Antibody edits at the surface of a Rhododendron Myb/SANT-like domain-containing protein

A loop tryptophan, set beside helices bearing nonpolar, polar and charged side chains, marks the site on the target, a Myb/SANT-like domain-containing protein from Rhododendron.

Target sequence: MASRPPPRHNWVQAEEILLISVLKSMVESQLWTTRSGHFRPSYLSYLKRIMDSDFPNAAIEEWHIEAKVKKWRRTCFIIVDLLDRPGFEWDASQNMVVAEDDVWTAFLQVNRQARVARDVQFPMLDDWRVCFIPPPDEPEE

Starting antibody Fv: VH: EVKLVESGGGLVKPGGSLKLSCTASGIKSDSYSSSWVRQIPEKRLEWVASILPTGKTKYPDSVKGRFTISRDNVRNILYLQMSSLRSEDTALYYCARSLELLYWGQGTLVTVSS VL: DIVMTQAAFSNPVTLGTSASISCRSTKSLRLSKDLHLLYWYLQKPGQSPQLLIYQASYPVSGVPDRFSSSGSGTDFTLRISRVEAEDVGVYYCAQTLEYPYTFGGGTKLEIK

All structures and outcomes here are computational predictions, not measurements. Antibody residues carry HC or LC for the heavy or light chain and are numbered sequentially along each; unprefixed residues belong to the target. Each mutant is made from the incumbent, the best design so far.

The mutant combining HC Y32R, LC S32N and LC L35M is predicted to bind more weakly than the starting design. In CDR-H1, arginine loses the tyrosine's packing against S25 and E28. In CDR-L1, asparagine adds a hydrogen bond to S45, but methionine gives up the leucine's contact with Y46. The lost packing may outweigh the new bond.

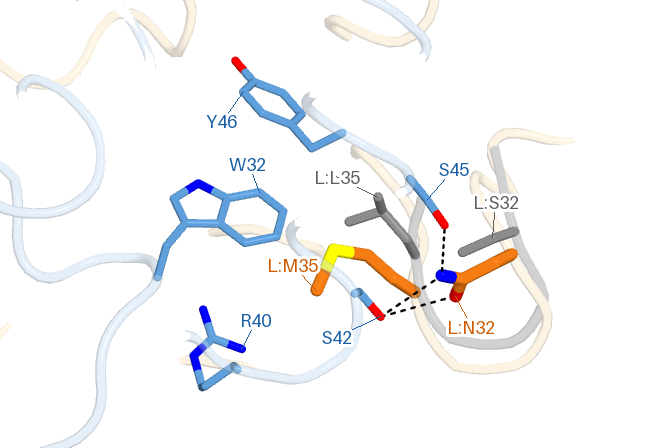
LC L35M and LC S32N near W32, S42, S45 and Y46, with old side chains gray, new ones orange and target residues blue. These views use one predicted model apiece and draw its polar contacts as dashes; the discussion ignores those that don't recur across predictions.

HC Y32E with LC Y58N gives weaker computed binding. Glutamate trades the ring's packing for a hydrogen bond to S25, but places its negative charge near E28. The CDR-L2 asparagine only grazes R40, where tyrosine rested against it. Either change could be responsible.

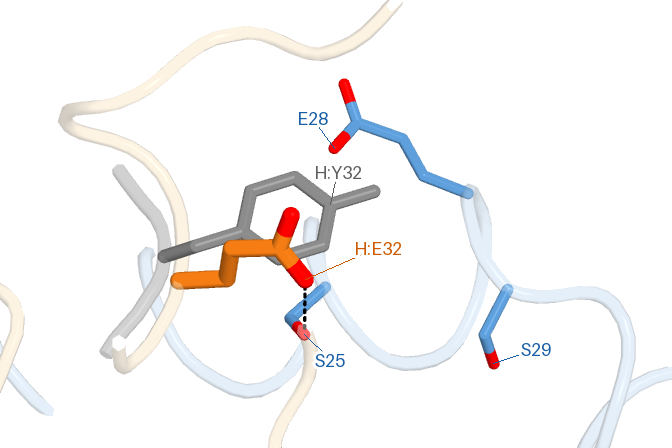
HC Y32E beside S25, E28 and S29.

Relative to the incumbent, HC Y32D strengthens the predicted association and is carried forward. Aspartate gives up the tyrosine's contact with E28, keeps the packing against S25 and adds a hydrogen bond to that serine. Being shorter than glutamate, it may reach the hydroxyl without bringing its charge so close to E28.

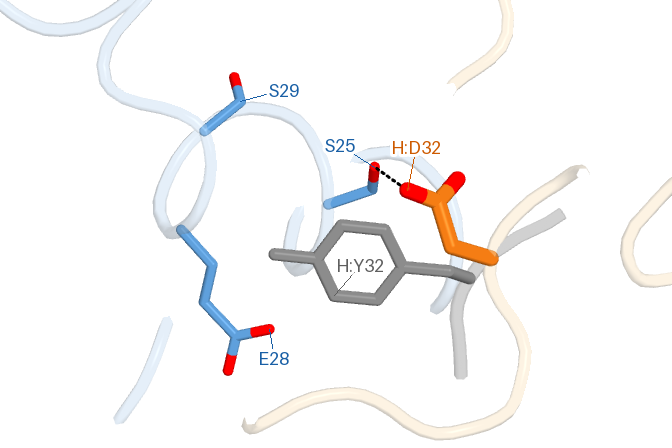
HC Y32D beside S25, E28 and S29.

For HC S31H, predicted binding is lower. The CDR-H1 serine only brushes S21, whereas histidine lies against K24 and hydrogen-bonds to E28. These added contacts do not explain the decline.

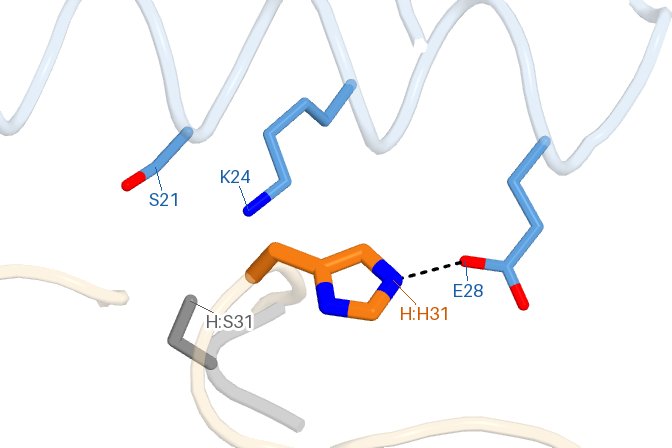
HC S31H near S21, K24 and E28.

The mutant carrying HC S29M, HC L52R and LC S32A is predicted to bind more strongly and becomes the incumbent. In CDR-H2, leucine scarcely reaches D54, while the longer, positive arginine packs against it and forms a salt bridge. Nearby, HC T54 gains contact with A14 and I17. The two replaced serines had only marginal contacts and their successors add none, so the salt bridge is the likeliest contributor, though it is not tested alone.

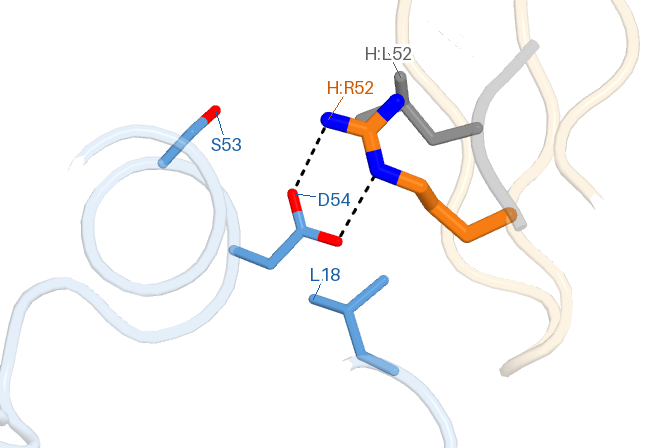
HC L52R near L18, S53 and D54.

HC S31H, made on this new incumbent, gives weaker computed binding. Histidine now only skims S21 and K24, little more than serine does, and LC Y54 loses its hydrogen bond and packing with W32. Both backgrounds thus favor the small serine.

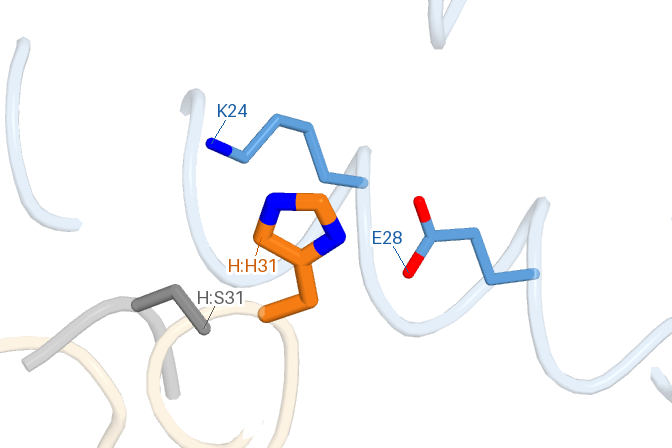
HC S31H near K24 and E28.

Together, HC R52Y, HC K58H and LC L37D greatly weaken the predicted association. The mutant cannot be placed reliably on the target, so its contacts are unknown. The edits remove two side chains that form salt bridges with D54 and a leucine that lies against R49, plausibly too much support to lose at once.

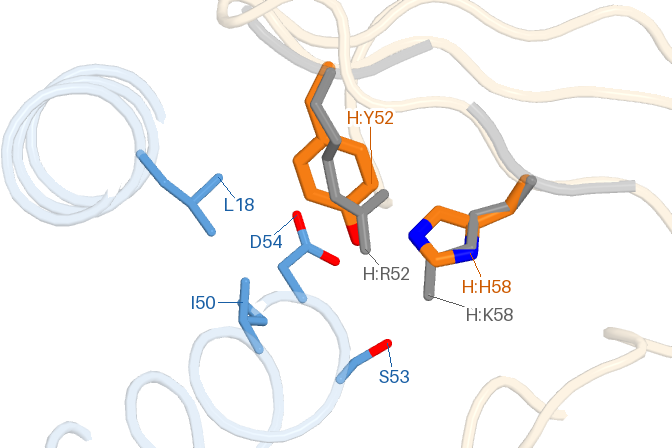
HC R52Y and HC K58H, laid onto the incumbent's pose, near L18, I50, S53 and D54.

For HC P53F with LC L37D and LC Q55L, predicted binding is far lower. Phenylalanine extends the proline's contact with S21 to I17 and L18, but neighboring HC T54 loses A14 and I17. Aspartate exchanges packing against R49 for a salt bridge, and the new leucine keeps the glutamine's contact with W32 but cannot hydrogen-bond to R40. The gains apparently fail to repay the losses.

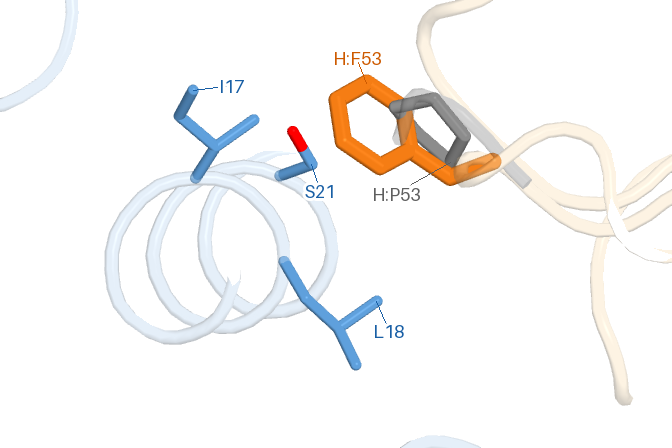
HC P53F beside I17, L18 and S21.

The mutant with LC K33I and LC Y58D is expected to bind more weakly than the incumbent. Neither side chain at LC position 33 makes lasting contact with the target. Aspartate loses the tyrosine's hydrogen bond and packing with R40, suggesting that an opposite charge is of little use without the reach to engage it.

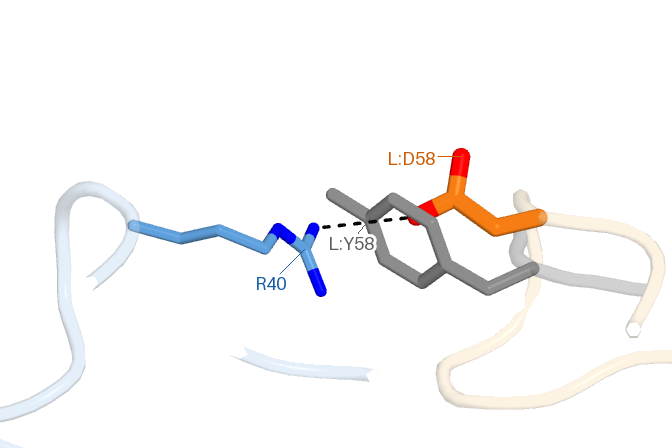
LC Y58D near R40.

HC K58Y with LC K33E gives tighter computed binding, and both edits are kept. The CDR-H2 lysine's hydrogen bonds to S53 and salt bridge with D54 give way to a tyrosine that both packs against and hydrogen-bonds to D54. LC E33, like the lysine it replaces, has no stable partner on the target, but adjacent LC D34 gains a hydrogen bond to S42. Either edit may therefore contribute.

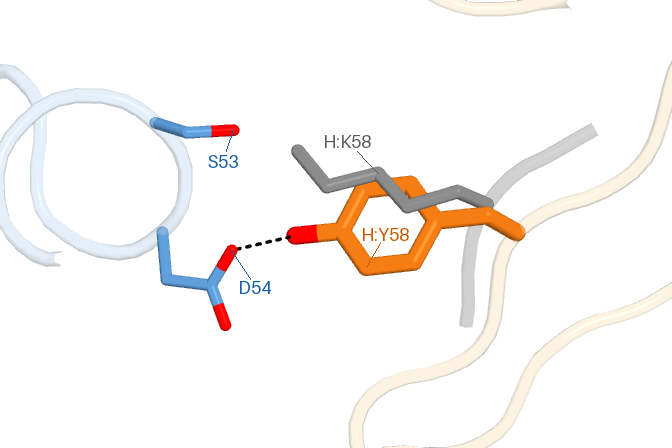
HC K58Y beside S53 and D54.

Relative to the incumbent, HC T54K with HC K56R sharply weakens the modelled association. Threonine nestles against A14, I17 and L18, whereas the new lysine leaves them for F55. Arginine moves the backbone hydrogen bond of HC K56 from D54 to S53, and HC P53 loses S21. A long, charged side chain probably suits the threonine's nonpolar patch poorly.

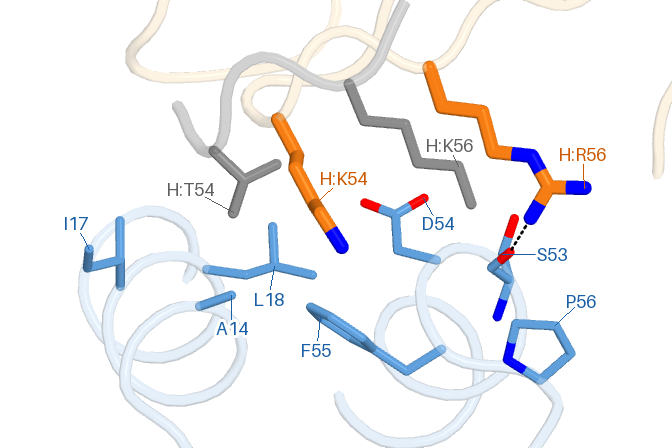
HC T54K and HC K56R near A14, I17, L18, S53, D54 and F55.

For HC L99S with LC L31F, predicted binding is much lower. In CDR-H3, serine replaces the leucine's hydrophobic contact with I50 by a hydrogen bond to Y46, while HC E100 loses its own bond to Y46. Phenylalanine keeps the light-chain leucine's contact with R49 and adds S45 and Y46. Losing I50 may be costly, though the larger ring could also disturb the fit.

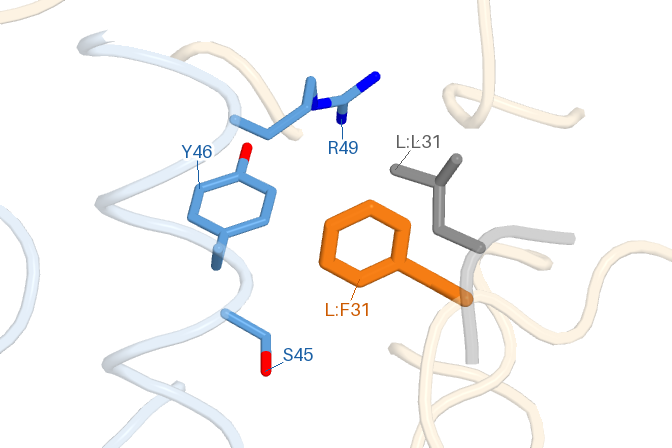
LC L31F beside S45, Y46 and R49.

The LC L35W mutant is predicted to bind far more weakly than the incumbent. Tryptophan touches W32, S42 and Y46 just as leucine does, but the hydrogen bonds from LC D34 to S42 and from LC Q55 to R40 disappear. Its bulk probably displaces these polar neighbors.

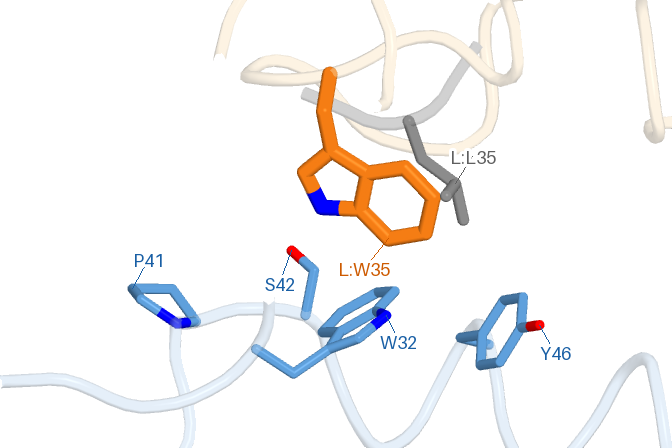
LC L35W among W32, P41, S42 and Y46.

HC K56N gives weaker computed binding. Lysine donates a hydrogen bond to the backbone of D54, a residue that asparagine hardly reaches. With no other contact changing, the shorter, uncharged side chain seems unable to span the gap.

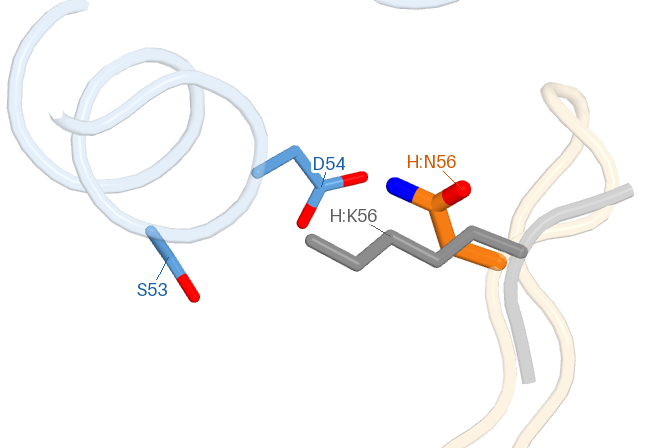
HC K56N near S53 and D54.

Combined, HC D32H, LC A32Q and LC Y54I greatly weaken the predicted association. Histidine rests against S25 without the aspartate's hydrogen bond. Glutamine bonds to S45, where alanine only grazed S42. In the framework, isoleucine keeps the contact with target L31 but loses the tyrosine's packing and hydrogen bond with W32. The losses at S25 and W32 plausibly dominate.

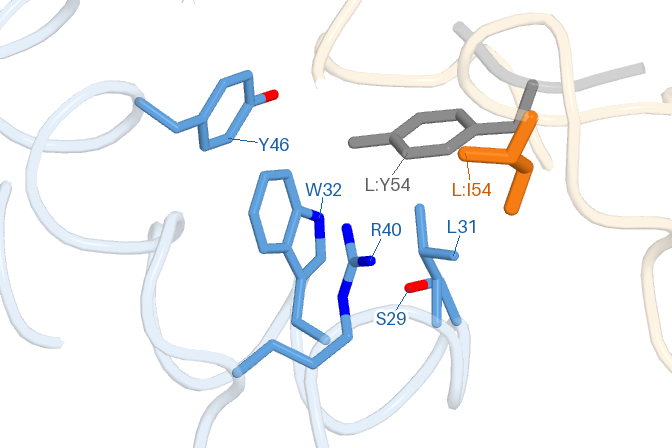
LC Y54I near target residues L31, W32, R40 and Y46.

For HC R52I with HC Y58T and LC L37W, predicted binding is far lower. Isoleucine still touches D54 but cannot form the arginine's salt bridge, and threonine loses the tyrosine's hold on D54 entirely. Tryptophan adds Y46 to the leucine's contact with R49, while HC E100 stops packing against Y46. The weakened grip on D54 is a likely cause, perhaps compounded by crowding.

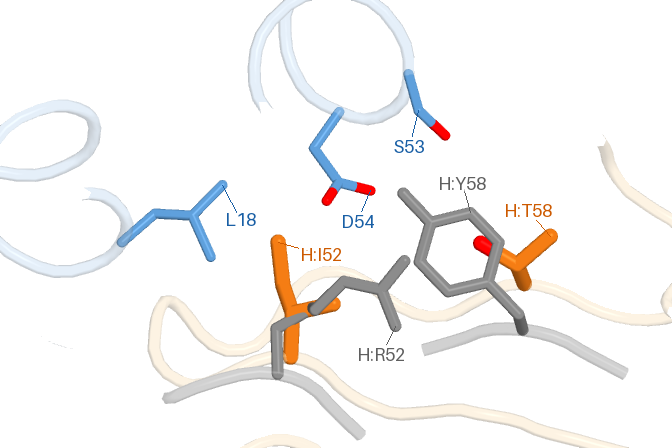
HC R52I and HC Y58T near L18, S53 and D54.

The best design overall carries HC S29M, HC Y32D, HC L52R, HC K58Y, LC S32A and LC K33E. It is predicted to bind far more strongly than the starting antibody, and its interface is modelled with confidence.

Final sequence: VH: EVKLVESGGGLVKPGGSLKLSCTASGIKMDSDSSSWVRQIPEKRLEWVASIRPTGKTYYPDSVKGRFTISRDNVRNILYLQMSSLRSEDTALYYCARSLELLYWGQGTLVTVSS VL: DIVMTQAAFSNPVTLGTSASISCRSTKSLRLAEDLHLLYWYLQKPGQSPQLLIYQASYPVSGVPDRFSSSGSGTDFTLRISRVEAEDVGVYYCAQTLEYPYTFGGGTKLEIK

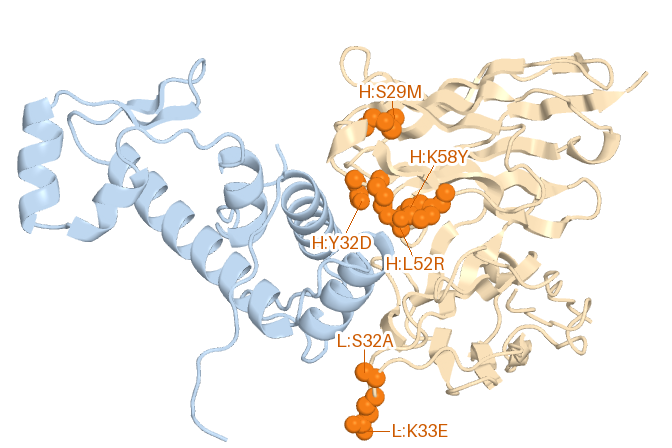
The final complex, with the target pale blue, the antibody pale orange and side chains that differ from the start as orange spheres.

The predictions favor a binder that surrounds D54 with long hydrogen-bond donors: HC R52 for a salt bridge, HC Y58 for bonding and packing, and HC K56 for the backbone. They favor a short acceptor, HC D32, at S25, compact HC T54 against A14, I17 and L18, and nonpolar HC L99 against I50. On the light chain, they favor tyrosines at positions 54 and 58 for W32 and R40, and leucines at positions 31, 35 and 37 along Y46 and R49. Many of these preferences rest on combined edits and remain inferences.

Single edits argue against histidine at HC position 31, asparagine at HC position 56 and tryptophan at LC position 35. Combined edits also caution against a negative charge close to E28, aspartate at LC position 37, and shortening the tyrosines that meet W32, R40 and D54. Extra contacts that displace existing ones often leave predicted binding weaker.